# Nanobody replacements against an archaeal MarR-type protein

Target sequence: MDNLRPLLKLKACRSILALKDVTQEWYISKLAGQSEATYVFTTCLVRKLQNLGLVECKPKGRAKIVKLTEKGMSLANSLEDMVKLTKLSANP

Starting nanobody: EVQLQASGGGLVQAGGSLRLSCAASRSISSFWYMGWYRQAPGKQRELVASIFRRGLTNYPDSVKGRFAISRDNAENTVYLQMNSLKPEDTAVYYCNTQEKWGDAFWGQGTQVTVSS

Co-folded model of the target and the binder:
């Protein structure tokens, strides 16, 4: 439970779900902007995700590029399913 | 440099099936990501299936259970099996591959038209 709790915060979930779009080049400030989070929050989140084997990072110039691992994509899929279960469906 | 050639589109009646192929100009076993996307007129391009190097597959709810992505490393080809097709599946379908820390490559589109 200790590793899960910080990942269930709203801005953490937004960040993890944004990373599912593999067609985007996710550097830290772009991810923070998309998630409506601070740069510091996002940097700390990415470090936690990296320590859990959920993302990998590569320097590119002065930026750091972040990508989900396959384990991270599996987590992101589970989070997306949880979000969908909390949404109200429109009736036919 | 990677060239991708998508094929297998066409006209099919609702409820029918098609198999799309995406042939690559080099070995697909090294690609981190392979995906199929579609774009209908006036809409944004959307993911319909993806497969990662180690085999994780992803599908949006709109096609889950009806579409299946697979690959054949010997033929350097990625497939999209589309079953139970609906008129809403009408679109141009594109394949895409990516090296993990390199460039993305896109194929030419193949038209899929599903008549009612």
């Amino acid at each position: 439970m200790d590793n899960l709790r910080p990942l269930l915060k709203l801005k953490a979930c937004r960040s993890i779900l944004a990373l599912k779009d593999v067609t985007q080049e996710w550097y830290i400030s772009k991810l923070a902007g998309q998630s409506e989070a601070t740069y510091v929050f996002t940097t700390c989140l990415v470090r936690k995700l990296q320590n859990l084997g959920l993302v990998e990072c590569k320097p590119k110039g002065r930026a750091k590029i972040v990508k989900l691992t396959e384990k991270g994509m599996s987590l992101a899929n589970s989070l997306e399913d949880m979000v969908k279960l909390t949404k109200l469906s429109a009736n036919p | 440099e990677v060239q991708l050639q998508a094929s297998g589109g066409g006209l099919v009646q609702a409820g029918g099936s098609l198999r799309l192929s995406c042939a690559a100009s080099r070995s697909i076993s090294s690609f981190w990501y392979m995906g199929w996307y579609r774009q209908a007129p006036g809409k944004q391009r959307e993911l319909v299936a993806s497969i990662f190097r180690r085999g994780l597959t992803n599908y949006p709810d709109s096609v889950k259970g009806r579409f299946a992505i697979s690959r054949d490393n010997a033929e350097n080809t990625v497939y999209l099996q589309m079953n139970s097709l609906k008129p809403e599946d009408t679109a141009v379908y594109y394949c895409n591959t990516q090296e993990k820390w390199g460039d993305a490559f896109w194929g030419q589109g193949t038209q899929v038209t599903v008549s009612s």

The target is an HTH marR-type domain-containing protein from unclassified Candidatus Micrarchaeota, and the sequence may be one domain of it. Numbering is sequential along each chain, with no antibody scheme applied. All structures and binding effects here are predicted, and none is measured.

The site spans a helical face (Glu70, Met73, Ser74, Asn77, Asp81, Lys84), a strand surface (Glu56, Cys57, Lys58, Ile65, Lys67, Leu68) and a loop (Val22, Thr23). The starting nanobody meets the helix with CDR2 and framework Asp61, and the strands mainly with CDR3. CDR1, Gln98 of CDR3 and framework aromatics cover the loop. Each trial modifies the incumbent, the best design so far, and is compared with it.

## Trial 1: W32F and K100E

Binder Trp32, in CDR1, rests against target Val22 and Lys67. Binder Lys100, in CDR3, forms a salt bridge with target Glu56 and a backbone hydrogen bond to Lys67. The pair of replacements is predicted to be deleterious, and the complex cannot be placed reliably. A smaller ring at 32 or an acid facing Glu56 could be responsible.

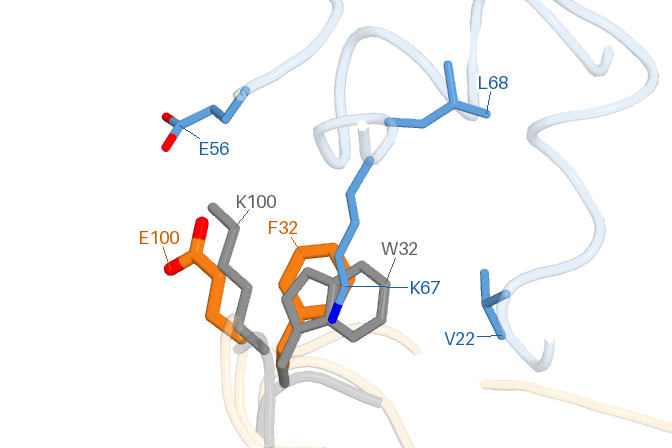
W32F and K100E near target Val22, Glu56, Lys67 and Leu68, with old side chains gray, new ones orange and target residues blue. Each close-up shows one of several predicted models, with close polar atoms joined by dashes; the discussion ignores those that don't recur across predictions.

## Trial 2: G55R

Binder Gly55, in CDR2, only grazes target Glu70. The replacement is predicted to be neutral and is not kept. Arginine finds no lasting partner, so its charge apparently goes unused. Nearby contacts shuffle: binder Arg54 leaves Glu70, Arg53 settles against it, and Phe52 reaches target Thr69.

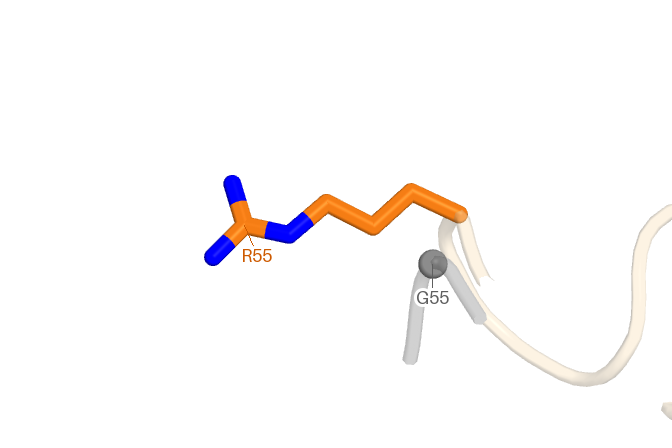
G55R, with no target residue near enough to be drawn.

## Trial 3: Y33R and K100R

Binder Tyr33, in CDR1, lies against target Val22, while Lys100 pairs with target Glu56. With arginine at both positions, predicted binding is much weaker, and no dependable binding mode emerges. Arg100 preserves the charge, which makes a charged group beside nonpolar Val22 a natural suspect, but neither replacement is isolated.

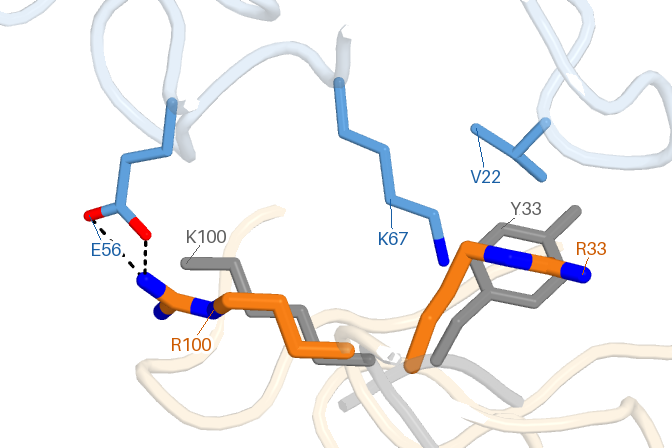
Y33R and K100R near target Val22, Glu56 and Lys67.

## Trial 4: F52M

Binder Phe52, in CDR2, sits against Glu70 and Met73 on the target helix. Predicted affinity is higher with methionine, and this design becomes the incumbent. Met52 touches the same residues, and binder Gln98 adds packing against target Val22. A flexible nonpolar chain may fit the helix surface more closely than a rigid ring.

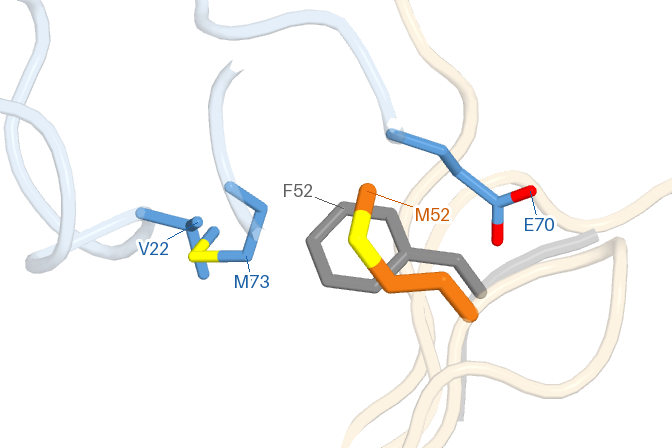
F52M near target Val22, Glu70 and Met73.

## Trial 5: L56F

In the incumbent, CDR2 Leu56 covers target Met73 and Ser74. The modelled interface deteriorates. Phenylalanine keeps these partners and also reaches Glu70, so the contacts alone do not explain the loss. As at position 52, a ring may conform less well to this helix.

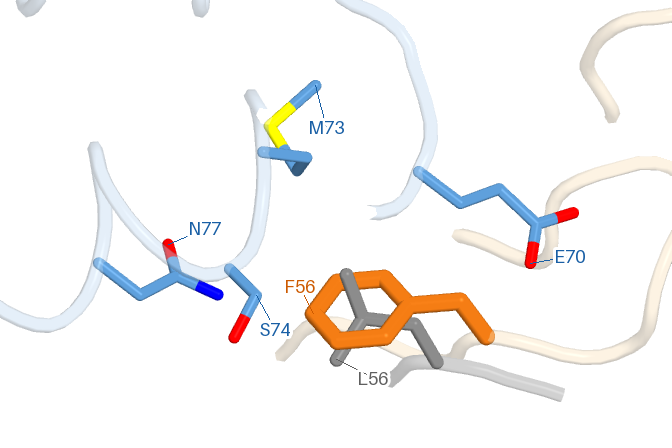
L56F near target Glu70, Met73, Ser74 and Asn77.

## Trial 6: M34T and M52F

Binder Met34, in CDR1, has no persistent target contact, whereas Met52 lies on target Glu70 and Met73. The variant is inferior by the score. Thr34 also stays clear of the target, and Phe52 keeps the same partners. Undoing trial 4 could account for the loss, leaving the effect of threonine unknown.

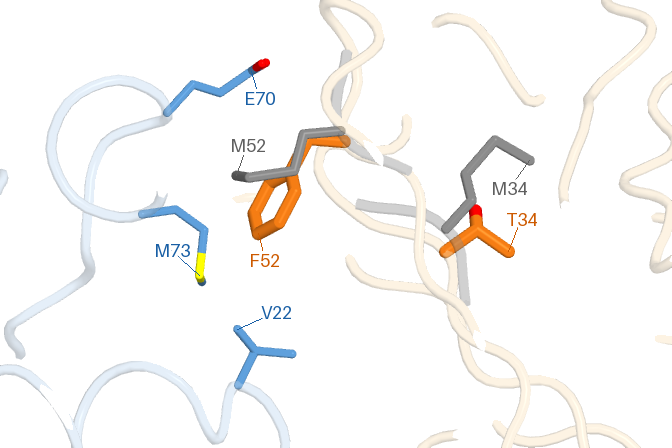
M34T and M52F, shown with target Val22, Glu70 and Met73.

## Trial 7: M52E and L56N

Binder Met52 and Leu56 flank target Met73, also touching Glu70 and Ser74, respectively. Replacing both is predicted to be strongly deleterious, and the nanobody's placement becomes uncertain. The pair strips the nonpolar cover from Met73 and would put an acid near Glu70, either of which could disrupt binding.

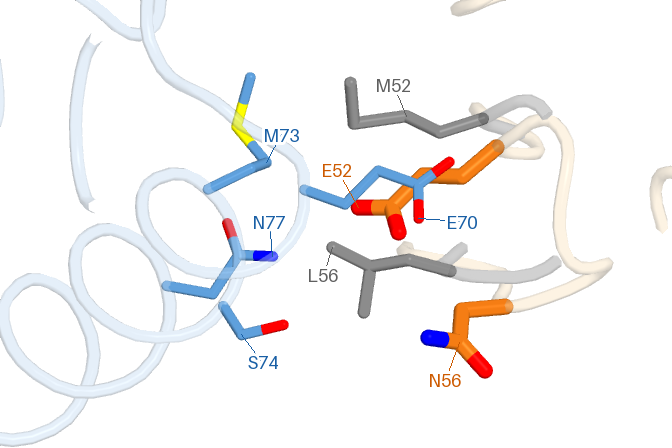
M52E and L56N near target Glu70, Met73, Ser74 and Asn77.

## Trial 8: M52F and R53S

Binder Met52 contacts target Glu70 and Met73, and its CDR2 neighbor Arg53 makes a backbone hydrogen bond to Glu70. Predicted affinity is lower. Ser53 preserves that bond, and Phe52 occupies the same patch as methionine. The return of the ring is the simplest explanation, though serine may contribute.

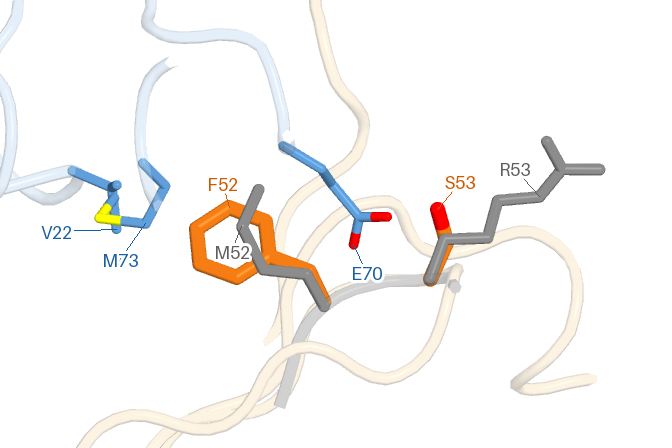
M52F and R53S near target Val22, Glu70 and Met73.

## Trial 9: M52F and R53L

Phenylalanine again replaces binder Met52 beside target Met73, while leucine replaces Arg53, the residue hydrogen-bonded to Glu70. Predicted binding is weaker. Phe52 retains the packing partners, but Leu53 only brushes Glu70. Because the ring is already disfavored, the lost bond cannot be assigned a cost.

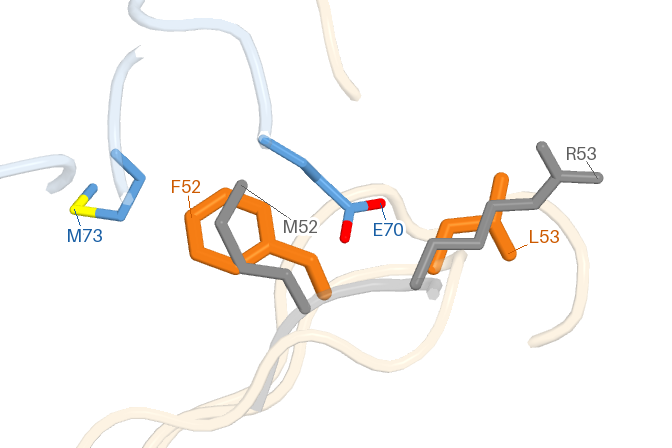
M52F and R53L near target Glu70 and Met73.

## Trial 10: W101H

Binder Trp101, in CDR3, spreads across target Glu56, Cys57, Lys58, Ile65 and Lys67. Histidine here is predicted to be deleterious. It holds no stable contact with the target, probably because its small, polar ring cannot span the surface formed by Ile65 and the hydrocarbon stems of the lysines.

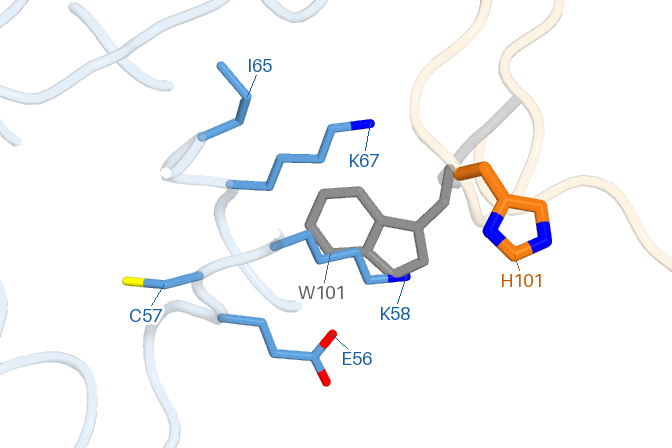
W101H near target Glu56, Cys57, Lys58, Ile65 and Lys67.

## Trial 11: R53N

Binder Arg53, with its backbone hydrogen bond to target Glu70, is now replaced alone. Predicted affinity is essentially unchanged, and the incumbent stays. Asn53 makes only marginal contact with Glu70, which suggests that both the charge and the bond are dispensable. This supports Phe52 as the likelier cause in trials 8 and 9.

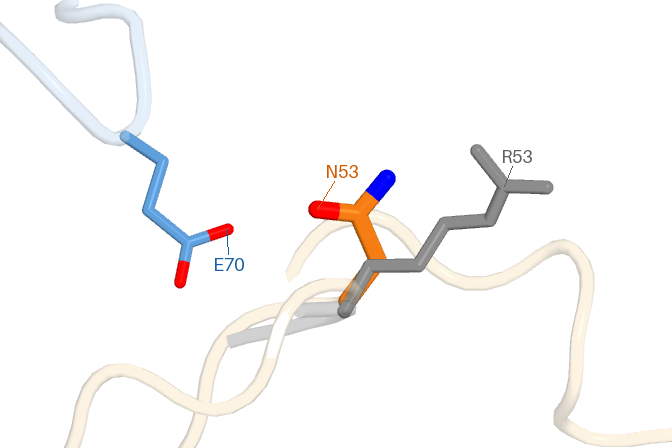
R53N near target Glu70.

## Trial 12: N58T

Binder Asn58, in CDR2, hydrogen-bonds to target Asn77 in the starting model but only skims Lys20 and Asn77 in the incumbent. The modelled interface improves, so Thr58 is carried forward with Met52. Threonine both hydrogen-bonds to Asn77 and packs against it, perhaps because its branched side chain holds the hydroxyl in place. Binder Lys64 also gains a salt bridge to target Asp81, although binder Asp61 comes close to that same acid.

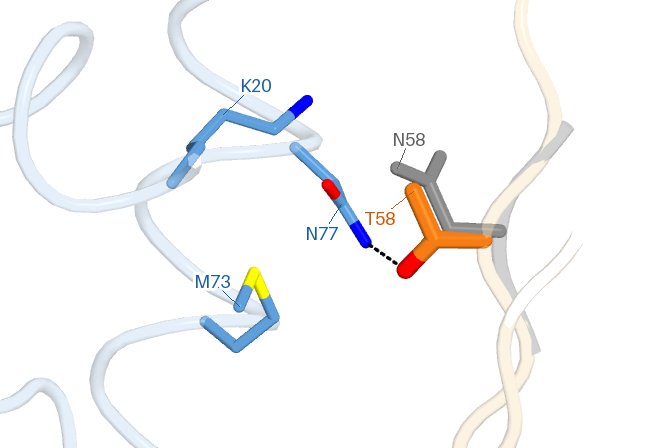
N58T near target Lys20, Met73 and Asn77.

## Trial 13: Y33D

Binder Tyr33 leans on Val22 in the target loop. With aspartate, the design is inferior by the score. Asp33 still touches Val22, but binder Gln98 loses its hydrogen bond to the Val22 backbone. A short, charged side chain probably suits this nonpolar spot poorly, and the ring may help position Gln98.

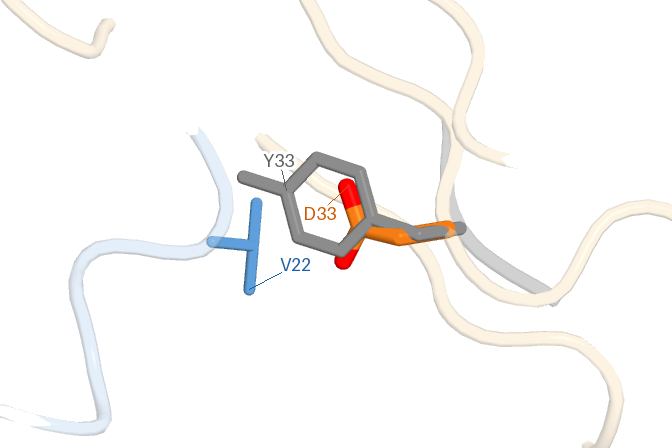
Y33D near target Val22.

## Trial 14: M52N

Binder Met52, which covers target Glu70 and Met73, gives way to a short polar amide. Predicted affinity is far lower, and the model no longer settles on a trustworthy complex. Together with the phenylalanine and glutamate variants, this suggests that position 52 needs a sizable nonpolar side chain, preferably a flexible one.

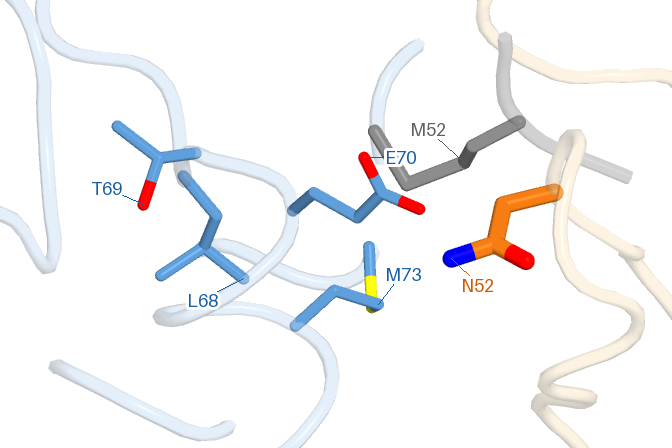
M52N near target Leu68, Thr69, Glu70 and Met73.

## Trial 15: G55Y and W101Y

In this incumbent, binder Gly55 makes a backbone hydrogen bond to target Glu70, and Trp101 spans the strands. The modelled interface deteriorates sharply. Tyr55 scarcely meets Glu70, and Tyr101 holds only target Lys58, through packing and a backbone hydrogen bond. Binder Trp32 loses Val22 and Lys67, and Thr58 stops packing on Asn77. Reduced strand coverage may loosen the whole interface, but Tyr55 could share the blame.

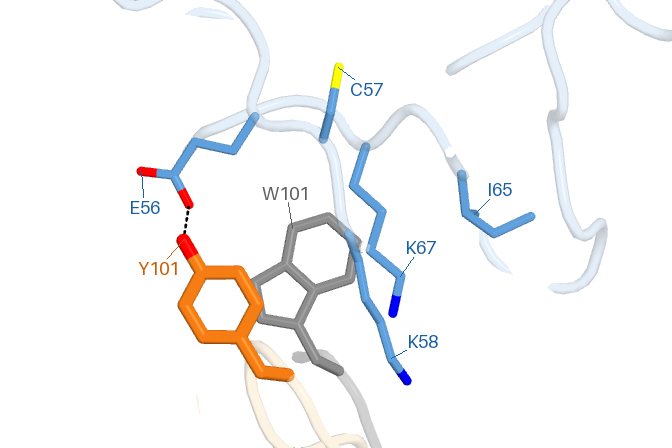
W101Y near target Glu56, Cys57, Lys58, Ile65 and Lys67.

## Trial 16: Y33I and W101R

Binder Tyr33 contacts target Val22, and Trp101 covers the strand patch around Ile65. Predicted binding is much weaker. Ile33 keeps Val22, but Arg101 merely grazes target Cys57, Lys58 and Pro59. Binder Trp32 gains a hydrogen bond to the Leu68 backbone, while the Thr58 packing and the Lys64 salt bridge disappear. A positive side chain is probably a poor substitute for a broad ring between lysines, though Ile33 is not tested separately.

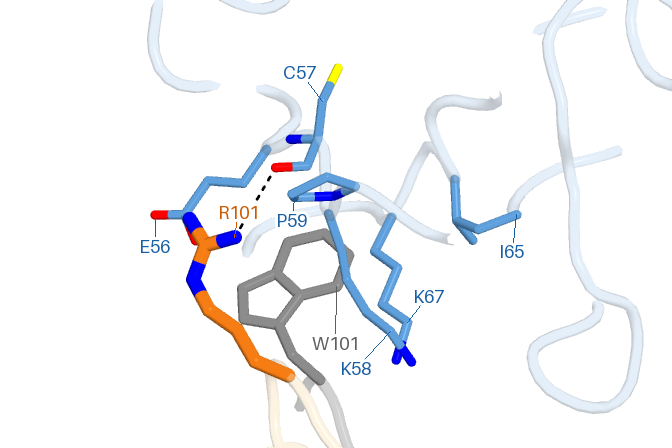
W101R near target Glu56, Cys57, Lys58, Pro59, Ile65 and Lys67.

## Trial 17: M34H and K100L

Binder Met34 has no regular target partner. Lys100 packs and forms a salt bridge with target Glu56, and makes a backbone hydrogen bond to Lys67. The pair is predicted to be beneficial, and both replacements enter the incumbent.

Leu100 gives up the salt bridge, keeps the backbone bond and packs against Lys67, while His34 stays off the target. Binder Trp32 gains a hydrogen bond to the target Leu68 backbone, Asp61 is no longer close to Asp81, and Gln98 loses its packing on Val22. Nonpolar contact with the Lys67 stem may be worth more than an exposed ion pair, but an indirect effect of His34 cannot be excluded.

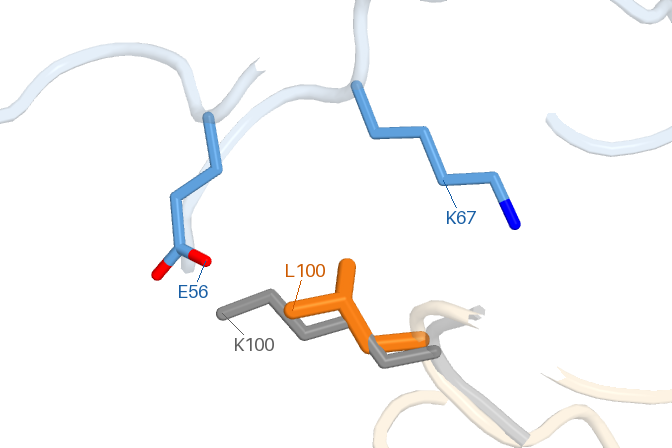
K100L near target Glu56 and Lys67.

## Trial 18: W32V

Binder Trp32 now packs against target Val22 and Lys67 and hydrogen-bonds to the Leu68 backbone. Predicted affinity is lower with valine, so tryptophan stays. Val32 loses hold of the target and binder Leu100 stops packing on Lys67, although Gln98 regains its Val22 packing. Valine seems too short to bridge loop and strand, and like the phenylalanine of trial 1 it lacks a side-chain hydrogen-bond donor.

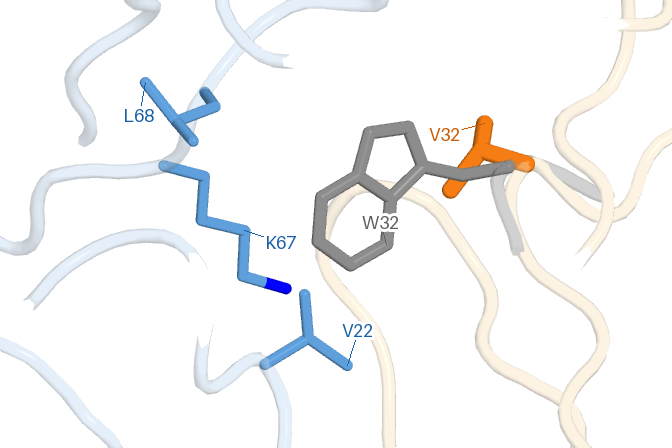
W32V near target Val22, Lys67 and Leu68.

## The final design

The best design is that of trial 17, carrying M34H, F52M, N58T and K100L. It is far superior to the starting nanobody by the score, and its interface is modelled with confidence.

Final sequence: EVQLQASGGGLVQAGGSLRLSCAASRSISSFWYHGWYRQAPGKQRELVASIMRRGLTTYPDSVKGRFAISRDNAENTVYLQMNSLKPEDTAVYYCNTQELWGDAFWGQGTQVTVSS

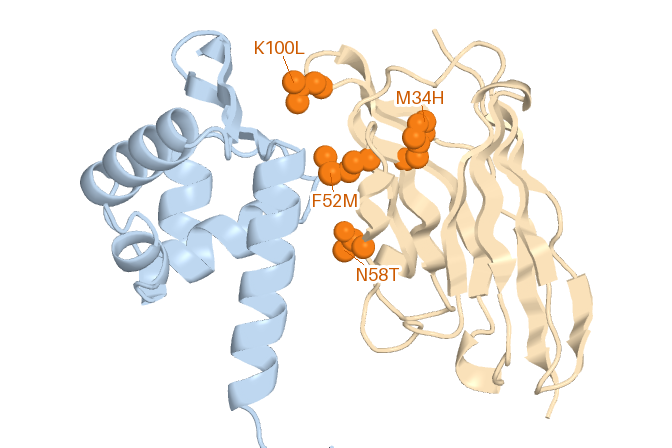
The whole final complex, with the target pale blue, the binder pale orange and side chains that differ from the start as orange spheres.

## What this target wants from a binder

On the strands and adjoining loop, the predictions favor large aromatics. Binder Trp101 covers the patch around target Ile65, Trp32 bridges Val22 and Lys67, and Tyr33 rests on Val22. Every variant lacking one of these fares worse, though many carry a second replacement. Leucine at 100, tested only with His34, suggests that packing on Lys67 can stand in for the Glu56 salt bridge.

On the helix, the predictions favor nonpolar, nonaromatic side chains around target Met73, namely binder Met52 and Leu56, with a small hydroxyl-bearing Thr58 for Asn77. Target Glu70 is engaged by packing and by backbone hydrogen bonds from binder positions 54 to 56, and arginine at 53 or 55 brings no evident gain. Binder Gln98 bonded to the Val22 backbone, Tyr37 and Trp106 on Thr23, and Asp61 paired with Lys84 complete the modelled interface, but are never varied.

The predictions argue against shrinking either tryptophan at 32 or 101, placing a charge at 33, making 52 polar, or putting phenylalanine at 52 or 56.